The target is an HTH domain-containing protein from Cytophagales.

Target sequence: MPLQTFPQTLALIGRIDYLIRTRATGTPEQMAERLGVSRSTWFNYVAVLKTDMNFPIEYDRQAQTYYYTRPGAFRMGYVVTEPDVAMPTI

Starting nanobody, numbered sequentially along the chain: QVQLVESGGGSVQAGGSLRLSCAASGTTSSLRTMGWFRQAPGKEREGVAALIIVFRSPYYADSVKGRFTVSLDNAKNTVYLQMNSLKPEDTALYYCAAITPLRSFRLRESDVNYWGQGTQVTVSA

Co-folded model of the target and the binder:
Amino acid sequence: MPLQTFPQTLALIGRIDYLIRTRATGTPEQMAERLGVSRSTWFNYVAVLKTDMNFPIEYDRQAQTYYYTRPGAFRMGYVVTEPDVAMPTI
Amino acid sequence: QVQLVESGGGSVQAGGSLRLSCAASGTTSSLRTMGWFRQAPGKEREGVAALIIVFRSPYYADSVKGRFTVSLDNAKNTVYLQMNSLKPEDTALYYCAAITPLRSFRLRESDVNYWGQGTQVTVSA
Repeated sequence: MPLQTFPQTLALIGRIDYLIRTRATGTPEQMAERLGVSRSTWFNYVAVLKTDMNFPIEYDRQAQTYYYTRPGAFRMGYVVTEPDVAMPTI
Repeated sequence: QVQLVESGGGSVQAGGSLRLSCAASGTTSSLRTMGWFRQAPGKEREGVAALIIVFRSPYYADSVKGRFTVSLDNAKNTVYLQMNSLKPEDTALYYCAAITPLRSFRLRESDVNYWGQGTQVTVSA
């Protein structure tokens, strides 16, 4: 797999986040095909996001999709201070 | 349980090139980021370049963008730093660094879990 620029990596994670958030990933094989990576690379992506970055990702075998078990957001960039919510920067 | 051994340092005239290597051994499957810091005399150690392994995503300090390239040979657990168009201000002790949990996309000294011994790079005018 060739090197990814930082914007490309952010775009990749954003695509993954969107598909998981909307429960539209499909199977591991379908995600690997969609992203142009091997199945093992896809599993490595999920492992790092889940264990290192604390994305609450699980796989639903019946629905054939990944999903988040808790609400949240992936965010990069400036965080506006809001009265009710503060979001940590990764 | 990870050991990092740097090599490839040396002296070169401005405009020249050097290639640094850092071989990792031990429990290397846990590593998430491998990269390079440098420390010039009288200055604080600063991040230079790194590769987030799973995403194959490189990071470069602004001062080295376009001149330095980081790469990884997974089979050898070795990260490389190709340094081109070297300038006297690149003179420093270069350290290999490895990070186990991926906590951010920035290269911070406080996140480093393993350090190499350092290899000297000297660039003369």

All structures and binding effects here are computed rather than measured, and may be mistaken.

## Variant 1: P101->R

Modelled in complex with the target, the P101->R variant seems no different as a binder. Proline 101, in CDR3, only grazes the target's D52. Arginine rests against D52 and hydrogen-bonds to its backbone and to N54, while the binder's P58 picks up the target's L3. These added contacts bring no evident benefit, and the starting design remains the incumbent.

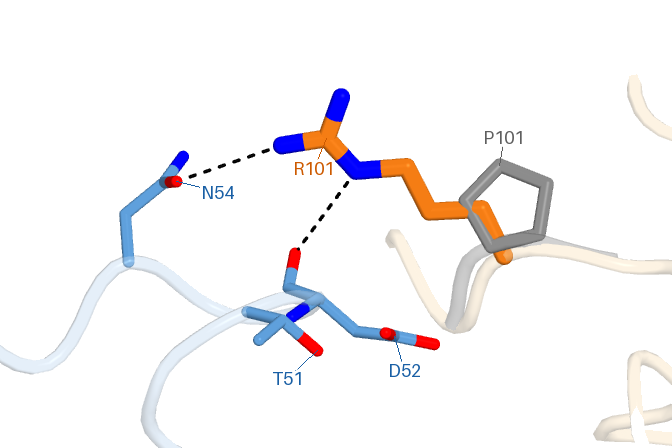
P101->R near the target's T51, D52 and N54, with the old side chain gray, the new one orange and target residues blue. Dashes in these pictures mark polar contacts in a single prediction; the text counts only contacts that most of the models share.

## Variant 2: R32->F

One would expect the R32->F variant to bind much more weakly than the incumbent. In CDR1, R32 lies against the target's V48 and D52 and forms a salt bridge with D52. Phenylalanine cannot pair with a carboxylate, which may be why no reliable pose emerges.

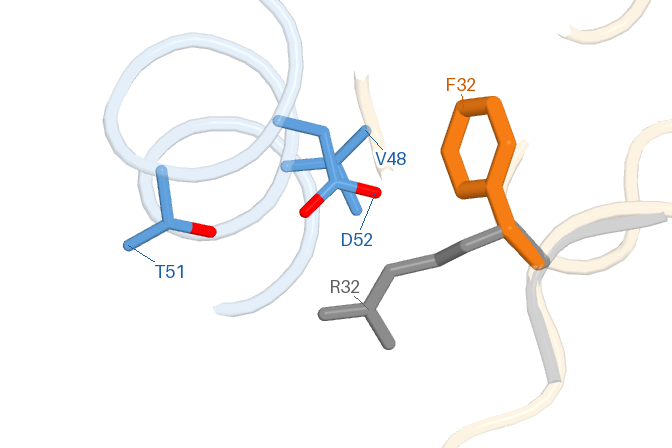
R32->F, overlaid on the earlier pose, with the target's V48, T51 and D52.

## Variant 3: P101->T

Modelling suggests that the binder loses affinity upon P101->T. The variant's placement is uncertain, and proline's faint contact with the target's D52 hardly explains the loss. Perhaps proline steadies CDR3, with arginine able to compensate through new bonds where threonine cannot.

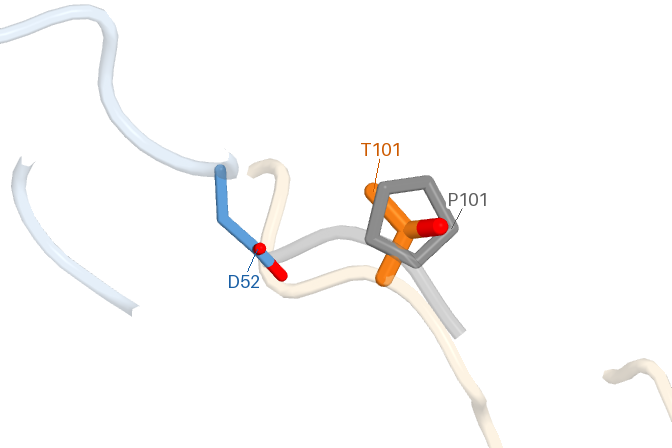
P101->T beside the target's D52.

## Variant 4: S57->G + T100->V

The pair S57->G + T100->V is predicted to underperform the incumbent by a wide margin. S57, in CDR2, touches and hydrogen-bonds to the target's T9, whereas T100, in CDR3, just brushes D52. Both mutations remove a hydroxyl, but without a trustworthy pose or a single mutant to compare, this result cannot apportion the loss.

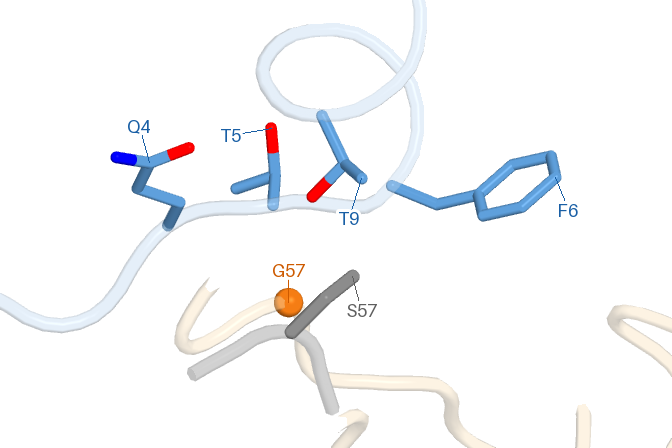
S57->G with the target's Q4, T5, F6 and T9.

## Variant 5: V54->F

Following V54->F, the target is expected to be bound far less well than by the incumbent. V54, in CDR2, nestles against the target's helical residues N44, Y45 and V48. A phenyl ring is probably too bulky for a spot that fits valine, and the complex is no longer modelled with confidence.

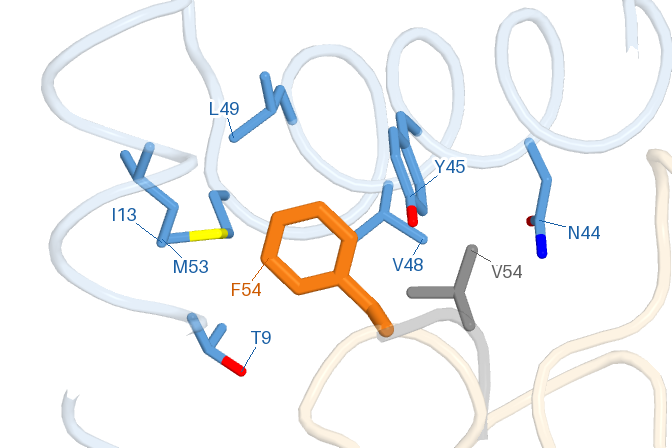
V54->F among target residues including N44, Y45, V48 and L49.

## Variant 6: F105->Y

In the modelled complex, the F105->Y variant appears to be a much weaker binder. F105, in CDR3, sits among the target's F6, I13, M53 and M76, all nonpolar. Tyrosine gives no dependable pose. Its hydroxyl lengthens the side chain and would presumably be buried without a hydrogen-bond partner.

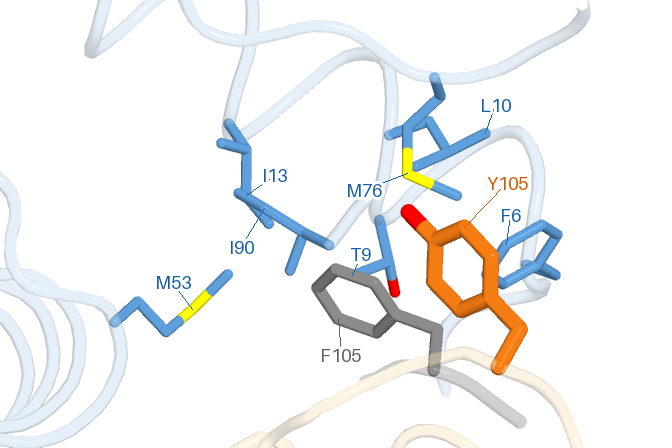
F105->Y, overlaid on the earlier pose, with target residues including F6, I13, M53 and M76.

## Variant 7: S57->G

Compared with the incumbent, S57->G alone would be expected to bind more weakly. Glycine gives up serine's hydrogen bond and packing with the target's T9, and the pose becomes uncertain. In this background, CDR2 seems to rely on that support. The drop is smaller than in variant 4, so T100->V apparently adds to the loss there.

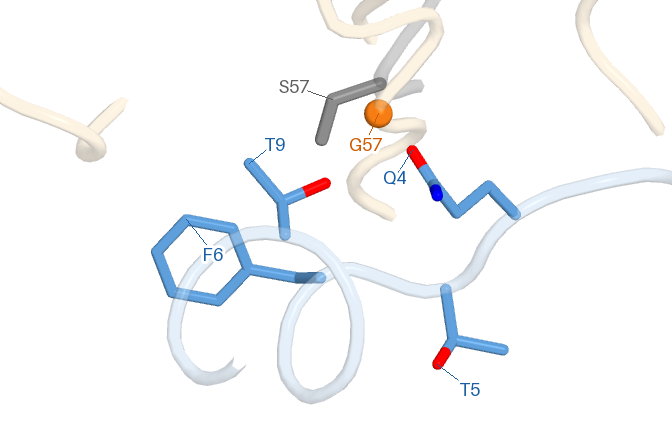
S57->G beside the target's Q4, T5, F6 and T9.

## Variant 8: R32->I + F105->W

Modelling suggests a large loss of affinity upon R32->I + F105->W. Isoleucine forfeits the salt bridge to the target's D52, and tryptophan brings a larger ring to the patch around the target's F6, I13, M53 and M76. Either could account for the lack of a convincing pose.

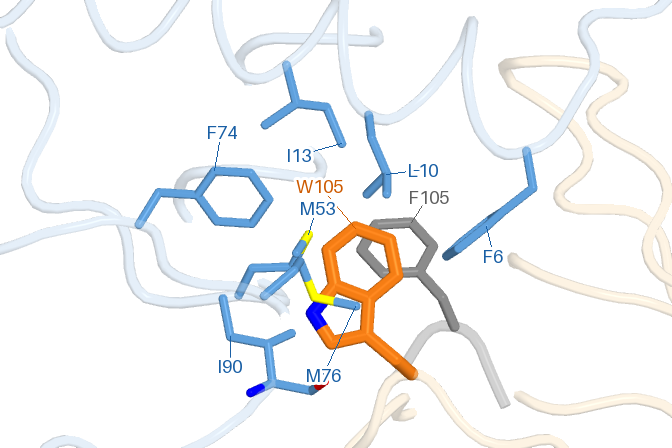
F105->W, overlaid on the earlier pose, with target residues including F6, I13, M53 and M76.

## Variant 9: P58->K + L102->S

The combination P58->K + L102->S ranks far below the incumbent in predicted binding. P58, in CDR2, scarcely reaches the target's Q4. L102, in CDR3, covers the target's V48 and D52 and hydrogen-bonds to D52 through its backbone. Serine would remove most of that nonpolar cover, but no clear pose results and the new lysine may contribute too.

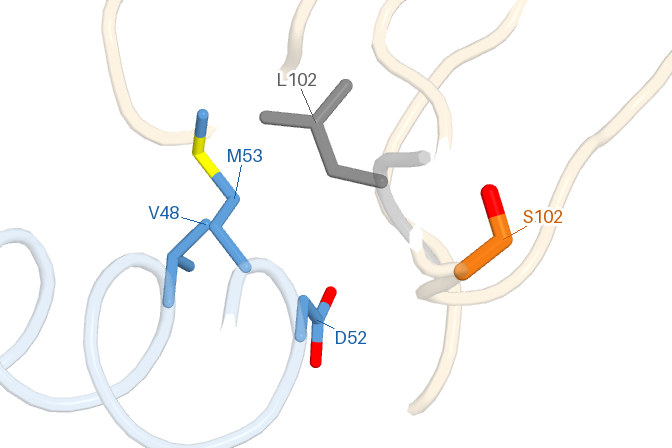
L102->S, overlaid on the earlier pose, with the target's V48, D52 and M53.

## Variant 10: L102->F + F105->Y

After L102->F + F105->Y, the target is predicted to be held much more loosely. Both side chains grow, one beside the target's V48 and D52 and the other in its nonpolar patch, and the binder cannot be placed reliably. F105->Y is already costly alone, so this says little about phenylalanine at 102.

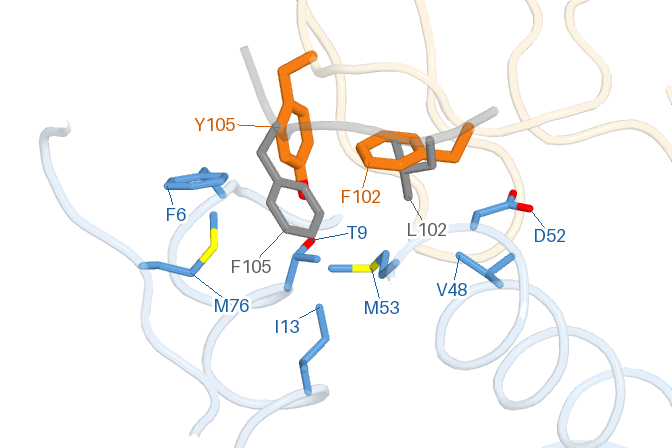
L102->F and F105->Y with target residues including F6, I13, V48, D52 and M53.

## Variant 11: R32->K

The R32->K variant, as modelled, looks like a far weaker binder. Lysine keeps the positive charge yet yields no credible pose. The target's D52 and V48 may therefore need arginine's longer reach and flat guanidinium group, which can both share several hydrogen bonds and lie against a surface.

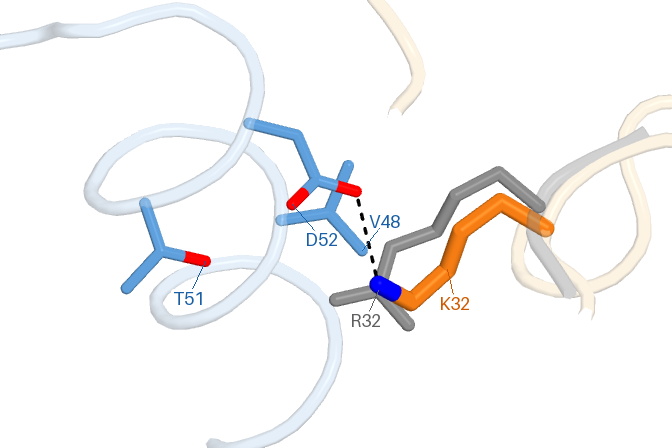
R32->K facing the target's V48, T51 and D52.

## Variant 12: L102->P

One would expect L102->P to bind far less tightly than the incumbent. Proline offers less surface to the target's V48, constrains the loop and has no backbone NH to donate. It could thus upset both leucine's packing and its backbone bond to D52, though the pose is too uncertain to tell.

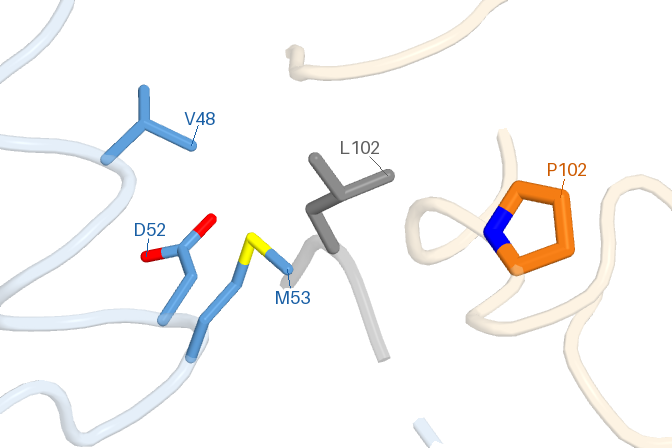
L102->P, overlaid on the earlier pose, with the target's V48, D52 and M53.

## Variant 13: R32->Y

Upon R32->Y, computed affinity falls steeply. Tyrosine can donate a hydrogen bond, but it cannot reproduce the salt bridge to the target's D52, and no firm pose is found. Taken with phenylalanine and lysine, this suggests that the site needs arginine's charge and shape together.

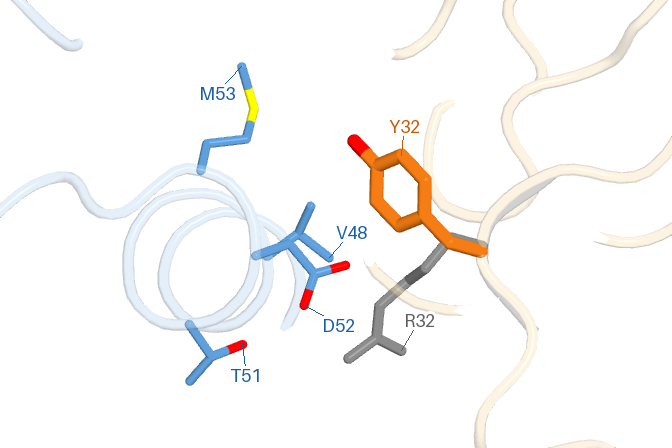
R32->Y, overlaid on the earlier pose, with the target's V48, T51, D52 and M53.

## Variant 14: S57->G + P101->N

The pair S57->G + P101->N is predicted to fall well short of the incumbent. Serine's bond to the target's T9 goes, as does the proline next to its D52, leaving the placement unresolved. The loss exceeds that of S57->G alone, so asparagine, like threonine, seems a poor substitute at 101.

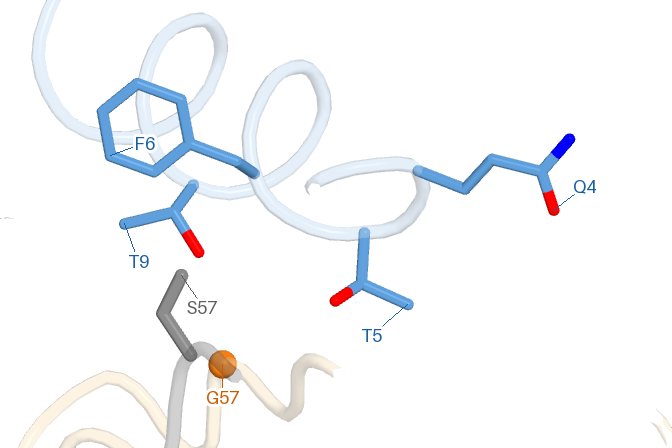
S57->G near the target's Q4, T5, F6 and T9.

## Variant 15: P58->L + T100->V

Following P58->L + T100->V, the target is expected to be bound far better than by the incumbent. Where P58 only skims the target's Q4, L58 packs against L3 and makes backbone-to-backbone hydrogen bonds with Q4 and F6. The binder's I52 and S57 now also touch the target's F6, and S57 bonds to the backbone of T5. V100 stays as marginal to D52 as threonine is.

Replacing proline frees a backbone NH, which plausibly lets CDR2 pair with the target's N-terminal segment like a strand. The contacts point toward position 58, but neither mutation is tested alone. This variant becomes the incumbent.

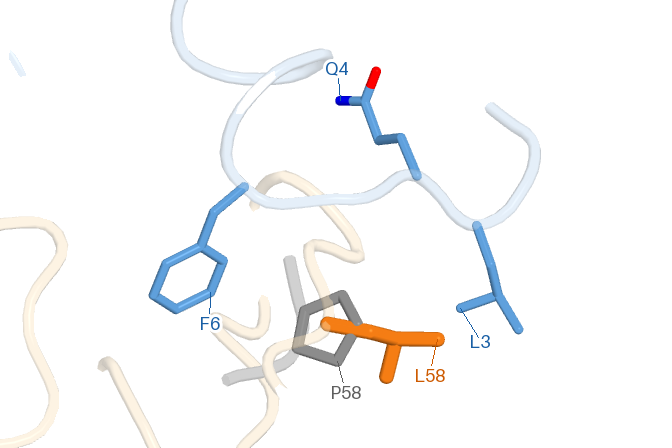
P58->L alongside the target's L3, Q4 and F6.

## Variant 16: S57->G

Modelled on the new incumbent, the S57->G variant is seemingly a stronger binder. Serine's hydrogen bonds to the target's T5 and T9 and its packing with F6 and T9 give way to glancing contacts with Q4 and T9. The binder's F55 gains the target's L49 but loses T9 and a backbone bond to Q4. L58 gains packing with Q4, and the binder's I52 leaves F6.

This mutation weakens predicted binding in the starting design. One reading is that, with L58 securing the loop, serine is dispensable and glycine lets F55 settle closer to the target's helix. The mutation is carried forward.

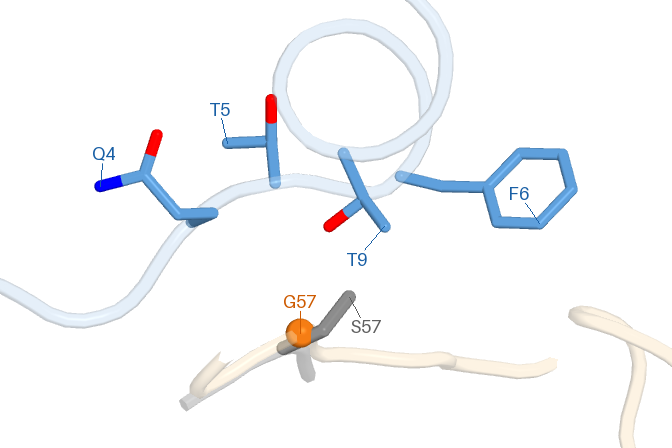
S57->G with the target's Q4, T5, F6 and T9.

## Variant 17: F55->Y

The F55->Y variant would be expected to bind much more weakly than the incumbent. F55, in CDR2, is lodged against the target's I13, Y45 and L49. Tyrosine produces no reliable pose, likely because this largely hydrophobic site has little room or polar support for a hydroxyl.

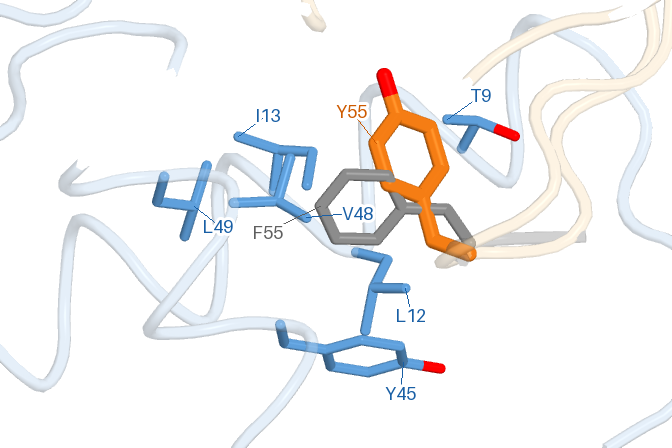
F55->Y, overlaid on the earlier pose, with target residues including I13, Y45 and L49.

## Variant 18: R103->E

Modelling suggests that the binder loses much of its affinity upon R103->E. R103, in CDR3, hydrogen-bonds to the backbone of the target's D52. Glutamate cannot donate that bond and puts a negative charge near an acidic residue, which may explain why the pose becomes doubtful.

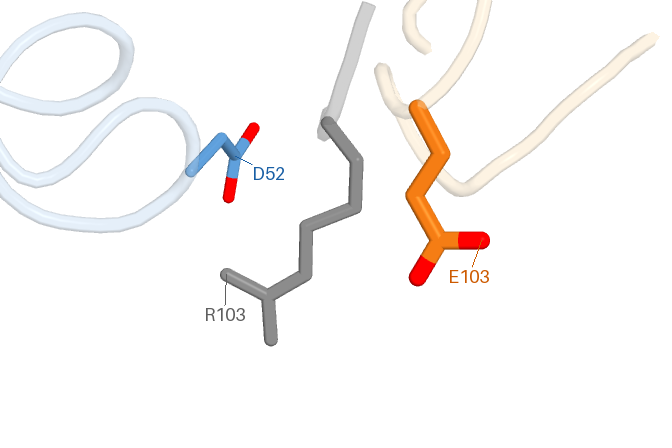
R103->E next to the target's D52.

## Variant 19: F105->L

The mutation F105->L is predicted to outperform the incumbent. In the incumbent, F105 contacts the target's F6, T9, L10, I13 and M53. Leucine lets go of L10, keeps the rest and reaches M76. Set beside the tyrosine result, this suggests that the patch prefers a compact, flexible, wholly nonpolar side chain. The mutation is kept.

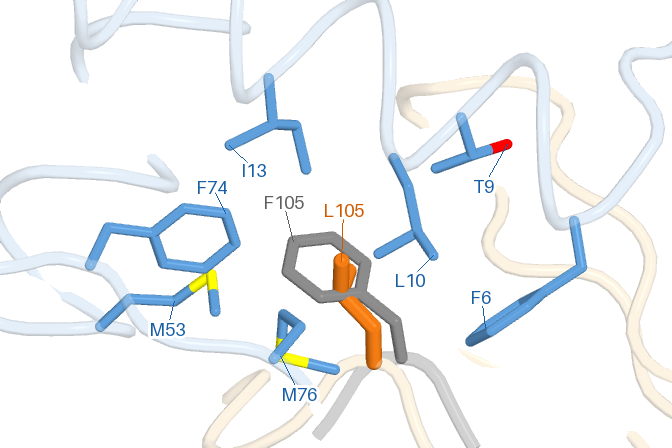
F105->L among target residues including F6, T9, L10, I13, M53 and M76.

## What the target wants

The best design carries S57->G + P58->L + T100->V + F105->L. It is predicted to bind far better than the start, with a confidently modelled interface.

Final sequence: QVQLVESGGGSVQAGGSLRLSCAASGTTSSLRTMGWFRQAPGKEREGVAALIIVFRGLYYADSVKGRFTVSLDNAKNTVYLQMNSLKPEDTALYYCAAIVPLRSLRLRESDVNYWGQGTQVTVSA

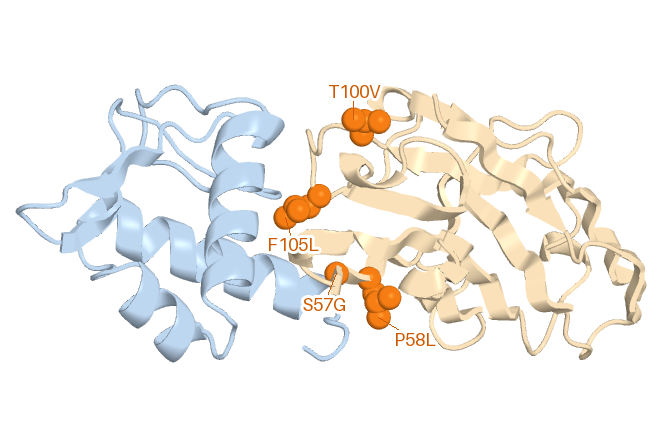
The final complex, with the target pale blue, the binder pale orange and side chains that differ from the start as orange spheres.

The predictions favor nonpolar side chains of the right size against the target's helices. The binder's V54 meets N44, Y45 and V48, and its F55 meets I13, Y45 and L49. L102 covers V48, D52 and M53, while L105 occupies the patch formed by F6, T9, I13, M53 and M76.

Around the target's D52, they favor arginine at 32 for the salt bridge, arginine at 103 to bond to the backbone, and an intact backbone hydrogen bond from L102. Proline and arginine serve about equally at 101.

Along the target's N-terminal segment, they favor backbone pairing, with the binder's R56 bonding to M1 and Q4 and its L58 to Q4 and F6, both resting on L3. Glycine at 57 helps only in the background containing L58 and V100, and valine's own contribution there is unresolved.

The predictions argue against tyrosine at 55 or 105, a bulky ring at 54, threonine at 101, proline at 102, a negative charge at 103 and every tested replacement for R32, even lysine.